# Design review of a minibinder against a DUF6973 domain-containing protein

The target is a DUF6973 domain-containing protein from Bacteroidota.

Target sequence: MNQSVEKSVLWAKKITDLHEQLAPNSCLEMQMDLHNNKIGRVIFVEHKLYQENQEIIISVLKEKIKTAGLISKPSEIENFNNEFVYLEEL

Starting binder sequence: RERALEVFRELLPRVERRVEELSGDPRFREQLIDLLARPAGRVVARRRGPRAGRRHARRFAERVRERYPDFDPTPEDLRNIALIVLIEFVLNL

Predicted starting complex, target first:
């Protein structure tokens, strides 16, 4: 991974961590967001999305979202080490 | 989940177009911060309403400038950062 991508990943983490610190989120929402943000950064590097076009980026995300795990409490997040998680809405 | 992908498909071309425009602008640091504040506000707006979203977007942009004065992206970094952040925000919608 080149220096530019590594630097970009670190900055993205800082920026989205700040978003979570400021957002009026519940504890569960924040823990989910932090997890999903981490998975998003892993996917960006692992699938080299920095060099891909829009269609490939969307396709990769679509596949990862298919396997996302439903959670209802923070302790369940550790069961989804390499997958996105989501909360049931409404 | 399908809703998040629809938003991402809508926003990604707009973000990339804006990033291309910003590459030629000497003020692209400030413009990148403002660009990222919009999806940050959308996440909050969806969860807490449009007023909360607008307030968050303004506060987020202000706090990034205050907290990260050493944030000095190159044009290549600009696209990468925008993509990663967009991915992270859209998945939280």
């Amino acid at each position: 991974m080149n220096q530019s991508v590594e630097k970009s990943v670190l900055w993205a983490k800082k920026i989205t961590d700040l978003h979570e610190q400021l957002a009026p989120n519940s504890c569960l929402e924040m823990q989910m967001d932090l997890h999903n943000n981490k998975i998003g950064r892993v996917i960006f590097v692992e699938h080299k999305l920095y060099q891909e076009n829009q269609e490939i980026i969307i396709s990769v995300l679509k596949e990862k979202i298919k396997t996302a795990g439903l959670i209802s409490k923070p302790s369940e997040i550790e069961n989804f080490n390499n997958e996105f998680v989501y909360l049931e809405e409404l | 989940r399908e809703r998040a992908l629809e938003v991402f498909r809508e926003l990604l071309p707009r973000v990339e177009r804006r990033v291309e425009e910003l590459s030629g602008d000497p003020r692209f640091r400030e413009q990148l911060i403002d660009l990222l504040a919009r999806p940050a506000g959308r996440v909050v707006a969806r969860r807490r309403g449009p007023r909360a979203g607008r307030r968050h977007a303004r506060r987020f942009a202000e706090r990034v400038r205050e907290r990260y004065p050493d944030f000095d992206p190159t044009p290549e970094d600009l696209r990468n950062i925008a993509l990663i952040v967009l991915i992270e925000f859209v998945l939280n919608l």

Every structure and every effect on binding described here comes from computation, not from experiment.

## The surface around target W11 and H19

Binding-wise, the A40P variant is predicted to be impaired, so the starting design remains the incumbent. In binder helix 2, A40 only grazes target H19, whereas proline rests against it. Along the same helix, however, L36 leaves target I15, V44 leaves target P24, and R47 loses its salt bridge to target D33. Proline lacks a backbone hydrogen-bond donor and probably distorts the helix.

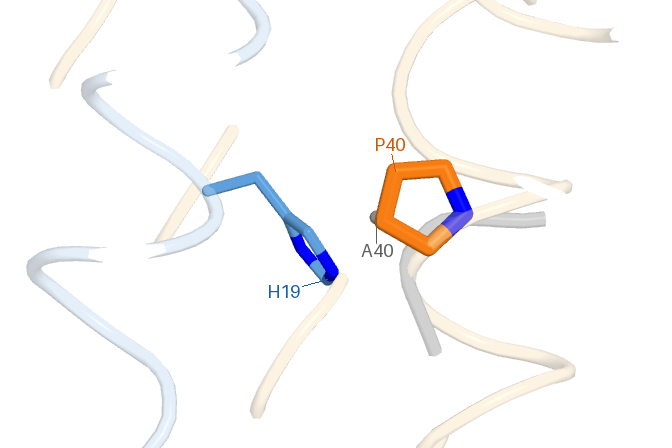
Binder mutation A40P beside target H19, with the old side chain in gray, the new one in orange and the target residue in blue. These views use one predicted model apiece and draw its polar contacts as dashes; the text counts only contacts that most of the models share.

For the I81N variant, the computed strength of binding shrinks. I81, in binder helix 4, lies against target S8 and W11. Asparagine keeps both neighbors and adds a hydrogen bond to S8, but nearby contacts shift and binder Y68 leaves W11. The new bond apparently does not make up for removing a hydrophobic side chain from beside the tryptophan.

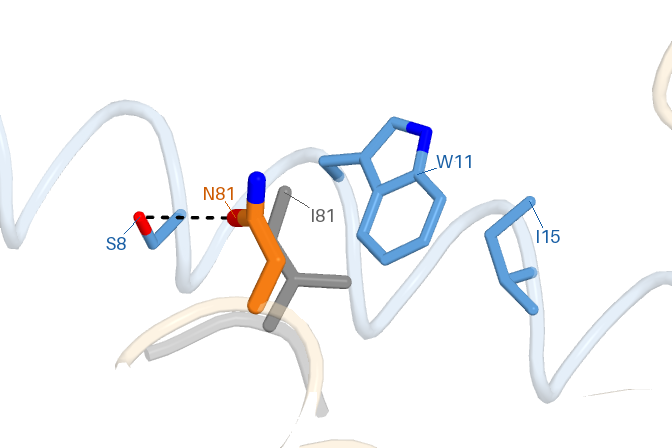
Binder mutation I81N with target S8, W11 and I15.

## The hydrophobic patch around target L61

The predicted binding call for F8W/D77N is no change, and the incumbent stays. In binder helix 1, F8 touches target I57, I58 and L61, while tryptophan shifts to L61 and I65. In helix 4, N77 preserves the hydrogen bonds that D77 makes to target S4 and S8. Both mutations retain much of the original chemistry, which may explain their acceptance.

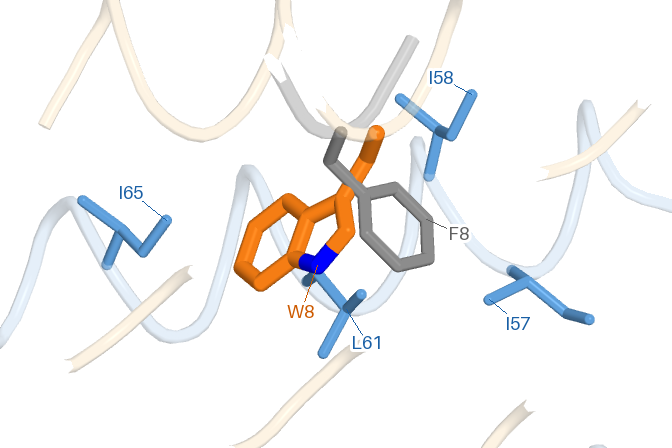
Binder mutation F8W with target I57, I58, L61 and I65.

After D70F/F71M/I87L, modelled binding deteriorates. In the binder loop before helix 4, F70 loses the contact D70 has with target W11, and M71 keeps W11 but gives up target I15. Within helix 4, position 87 trades target L61 for G40. Thinner coverage of both hydrophobic areas is a plausible cause, though no single mutation can be blamed.

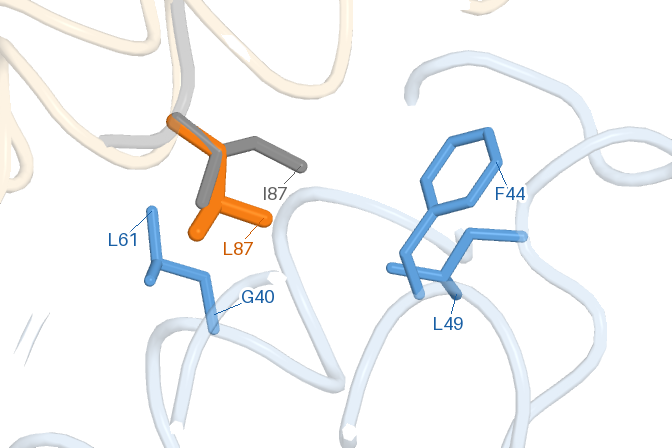
Binder mutation I87L with target G40, F44, L49 and L61.

## The flanks formed by binder helices 3 and 1

The L32A/R63A variant is predicted to bind better and becomes the incumbent. Position 32, in binder helix 2, has no stable target contact before or after. In helix 3, R63 lies across target L18 and L22, while alanine keeps only L18. Elsewhere, binder A40 settles against target H19, R67 reaches target L18, and N92 hydrogen-bonds to target N36, although other contacts lapse. Small, helix-favoring residues may help the binder seat itself, but the contacts offer no clear explanation.

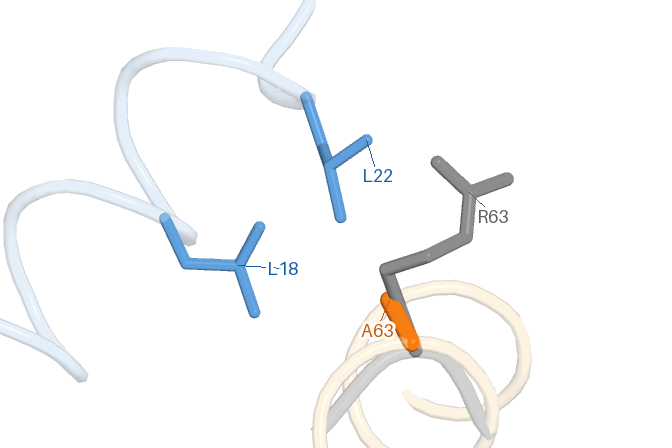
Binder mutation R63A with target L18 and L22.

With R1W/F8V/P13S, the expected strength of binding falls sharply. At the binder's N terminus, W1 touches target I65 and Y86, as arginine does. In helix 1, S13 replaces proline's packing against target Q54 with a hydrogen bond. V8 reaches only target I58, abandoning the phenylalanine's contacts with I57 and L61. That lost coverage makes F8V the leading suspect, though it is not tested alone.

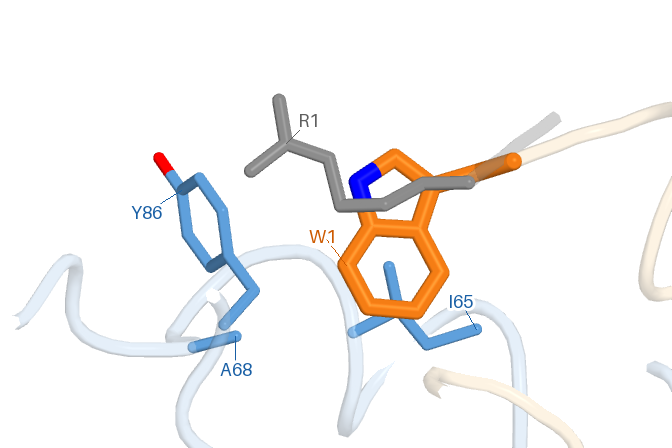
Binder mutation R1W with target I65, A68 and Y86.

## The target-facing side of binder helix 4

The computed call for D77Y is a loss of binding. In the incumbent, binder D77 hydrogen-bonds to target S4. Tyrosine instead leans against target S4 and K7 without that bond. This polar site seems better served by a compact hydrogen-bonding or charged group than by a bulky ring.

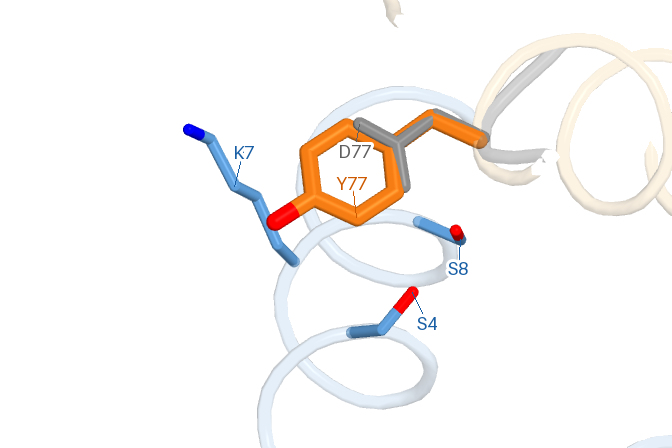
Binder mutation D77Y with target S4, K7 and S8.

Predicted binding deteriorates greatly after I84W. Binder I84 sits among target V9, A12 and F44. Tryptophan keeps A12 and F44 but exchanges V9 for target R41. With contacts elsewhere unchanged, the likely reading is that the indole is too large for this closely packed spot.

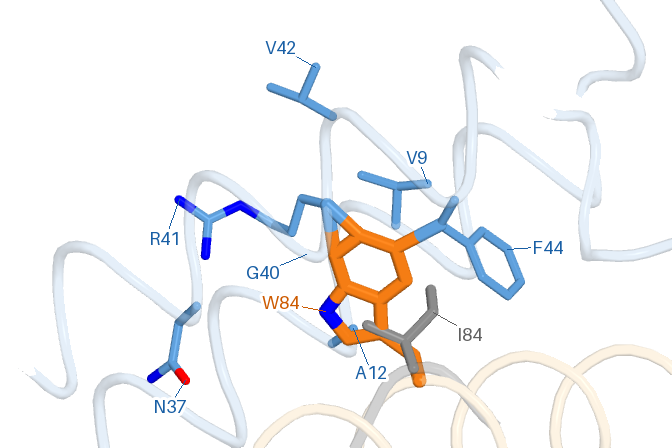
Binder mutation I84W with target residues including V9, A12, R41 and F44.

Binding-wise, the D77E variant is improved in the model, and it becomes the incumbent, carrying L32A/R63A with it. Glutamate gives up aspartate's hydrogen bond to target S4, lies along target K7 and forms a salt bridge with it. No other contacts change. The extra methylene probably lets the carboxylate meet the lysine more comfortably.

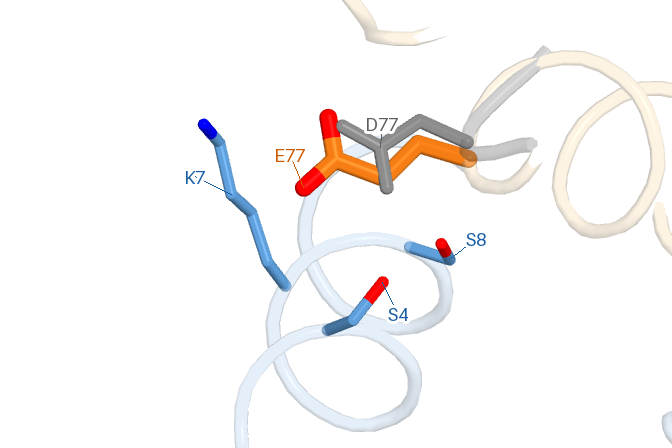
Binder mutation D77E with target S4, K7 and S8.

For E77D/E88R, the predicted strength of binding persists, and the incumbent keeps both glutamates. Here D77 bonds to target S4 and also bridges to K7, so aspartate can reach that lysine too. Binder E88 hydrogen-bonds to target T16 and pairs with target R41, whereas R88 pairs with target E20 and D33 and hydrogen-bonds to N37. Either charge thus finds partners. R88 may offset a cost of returning to aspartate, but that inference is indirect.

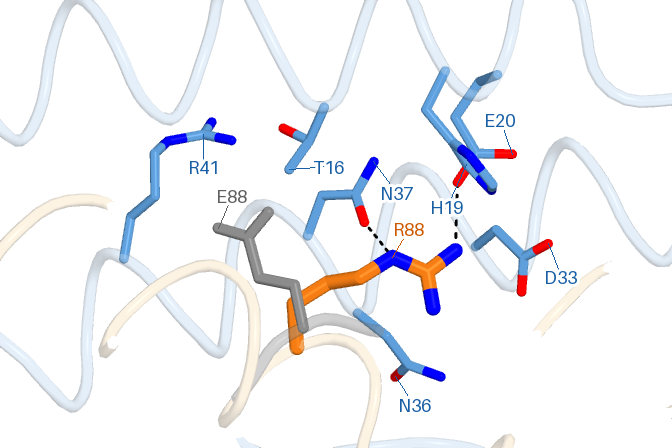
Binder mutation E88R with target residues including T16, E20, D33, N37 and R41.

The modelled call for A63I/E77H/I84F is a large loss of binding. Binder I63 adds target L22 to its L18 contact, and H77 replaces the salt bridge to target K7 with a hydrogen bond to S4. F84 retains target V9, A12 and F44 while also meeting S8 and R41. Given the tryptophan result, those added contacts may reflect crowding, although the lost charge pair could also contribute.

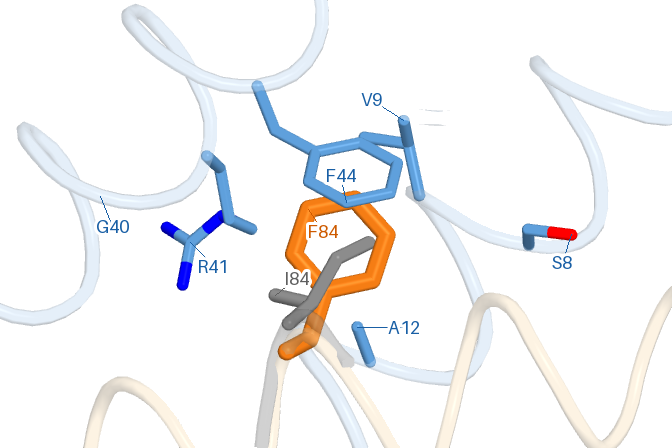
Binder mutation I84F with target S8, V9, A12, G40, R41 and F44.

## Target H19 to D33 and the binder's N-terminal segment

After R9L/H56F/I81T, computed binding weakens. Binder position 9 touches target I58 with either residue. In helix 3, F56 covers target H19, L22 and A23 as histidine does, but cannot keep the hydrogen bond to H19. T81 stays on target W11 while moving from S8 to A12. The missing bond could matter, as could polarity at position 81, which would agree with I81N.

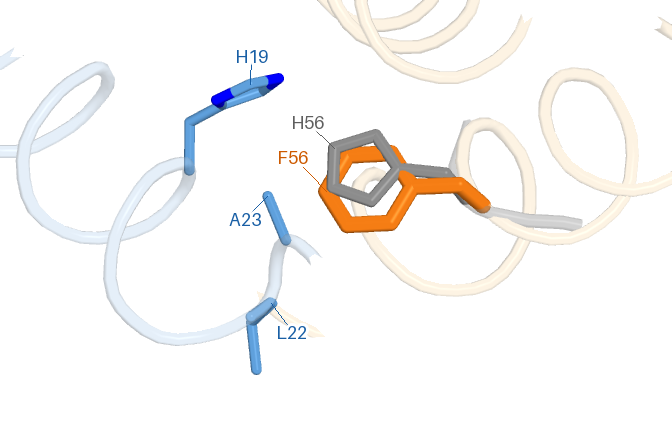
Binder mutation H56F with target H19, L22 and A23.

The R1I/R47Y variant is severely impaired in predicted binding. Binder I1 keeps target I65 but loses Y86. In helix 2, R47 hydrogen-bonds to target N25 and pairs with D33, while tyrosine finds no lasting partner. Binder R48 also loses its bonds to target E29 and the P24 backbone, and V44 leaves P24. This stretch of helix 2 appears to disengage, though the two mutations' effects cannot be separated.

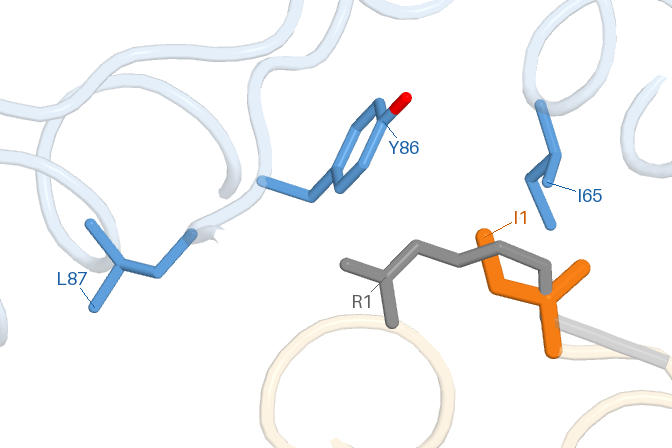
Binder mutation R1I with target I65, Y86 and L87.

For F8M/R47K/R48M, the computed strength of binding holds about level, leaving the incumbent in place. Binder M8 loses target I57 but keeps I58 and, unlike valine, L61. K47 retains the hydrogen bond to target N25 without the D33 salt bridge. M48 merely brushes target P24, giving up the backbone bond there and the pairing with E29. These salt bridges therefore seem dispensable, at least while the N25 bond remains.

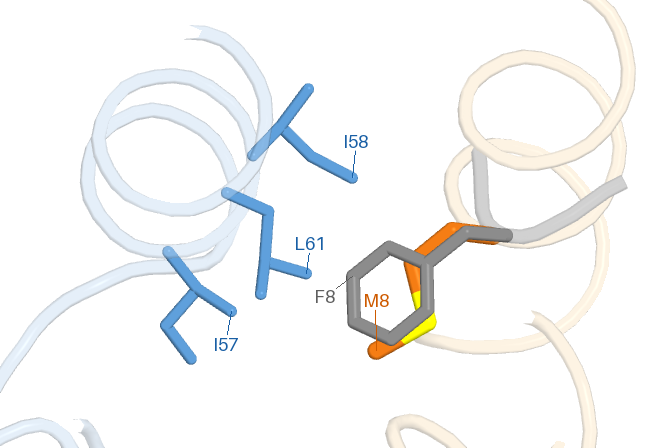
Binder mutation F8M with target I57, I58 and L61.

## Target W11 to Q21 and the neighboring helical faces

The predicted call for R9E/S23I/Y68F is no change in binding, and none of the mutations is carried forward. Binder E9 still touches target I58 despite the charge reversal, and loop position 23 has no persistent target contact with either residue. In the loop after helix 3, F68 matches tyrosine's contacts with target W11, K14 and L18, suggesting that the ring matters more than the hydroxyl.

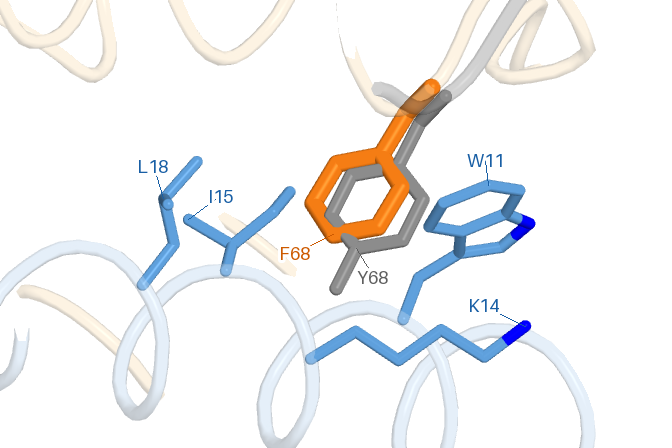
Binder mutation Y68F with target W11, K14, I15 and L18.

Modelled binding remains comparable after R67K, so the incumbent stands. At the end of binder helix 3, R67 rests on target L18 and hydrogen-bonds to Q21, whereas lysine only skims both. The hydrogen bond seems to contribute little, perhaps because water can replace it.

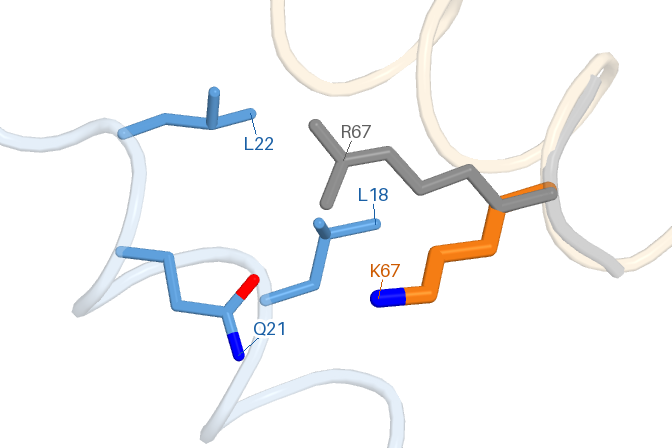
Binder mutation R67K with target L18, Q21 and L22.

Binding-wise, D70I is predicted to be essentially unchanged and is not adopted. Aspartate and isoleucine both touch target W11 from this binder loop position. The hydrophobic replacement reaches no new partner, which may be why it offers no advantage.

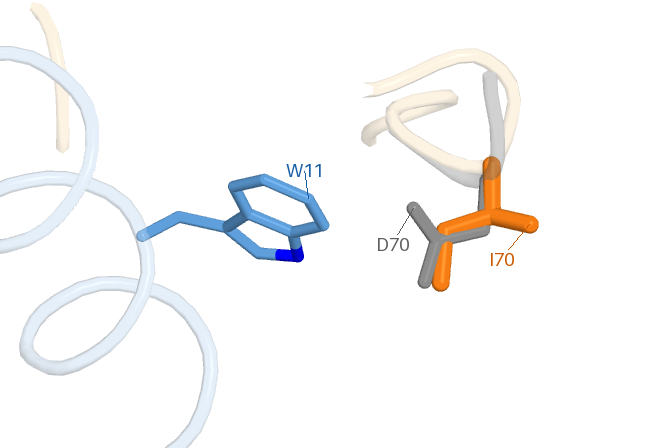
Binder mutation D70I with target W11.

For R9M/R67M/I84A, the predicted strength of binding grows greatly, and the variant becomes the incumbent. Binder M9 keeps target I58, and M67 keeps target L18 while losing the Q21 hydrogen bond. A84 retains target F44 but no longer reaches V9 or A12. In helix 2, L36 gains contact with target I15, V43 with target H19, and R47 with target E29, while some other contacts lapse. A small residue at 84 may let the binder settle more favorably, consistent with the large losses in variants carrying aromatics there. The methionines may also contribute, so the gain belongs to the combination.

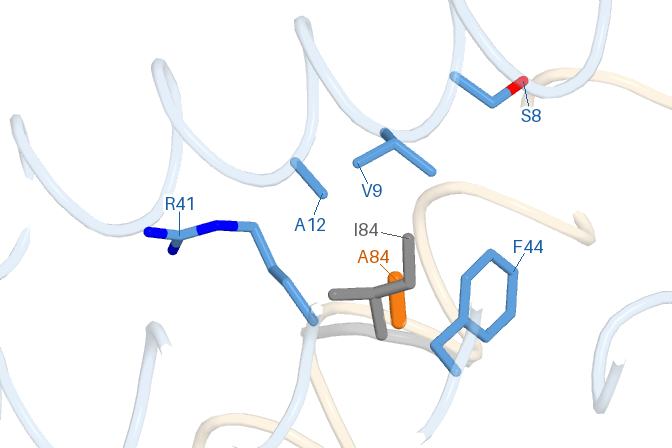
Binder mutation I84A with target S8, V9, A12, R41 and F44.

## The whole interface

The best design overall carries R9M/L32A/R63A/R67M/D77E/I84A. It is predicted to bind far better than the starting design, and its interface is modelled with confidence.

Final binder sequence: RERALEVFMELLPRVERRVEELSGDPRFREQAIDLLARPAGRVVARRRGPRAGRRHARRFAEAVREMYPDFDPTPEELRNIALAVLIEFVLNL

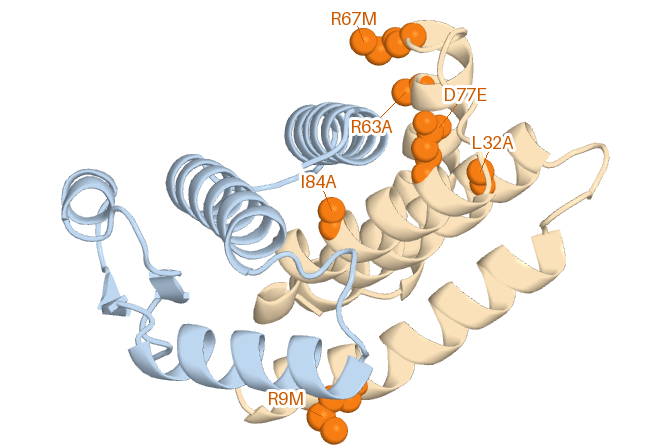
The final complex, with the target in pale blue, the binder in pale orange and side chains that differ from the start as orange spheres.

The predictions favor a binder that covers the target's hydrophobic surfaces without crowding them. Binder position 8 appears to need enough length to reach target L61, as phenylalanine, tryptophan and methionine do. Position 81 favors hydrophobic isoleucine against target W11, with aromatics at binder 68 and 71 alongside. Alanine at 84, facing target F44, and alanines at 32 and 63 belong to the favored combinations, though none is tested alone.

Among polar contacts, the clearest predicted preference is glutamate at binder 77 opposite target K7. Combined variants also support arginine or lysine at 47 for target N25, and histidine at 56 for target H19. Binder 88 finds partners with either charge, while positions 9, 67 and 70 accept some variation.

The predictions argue against proline at binder 40, tyrosine at 77, polar residues at 81 and especially aromatics at 84. With less certainty, they also disfavor a short side chain at 8 and changes that release helix 2 from the target's P24 and N25 loop.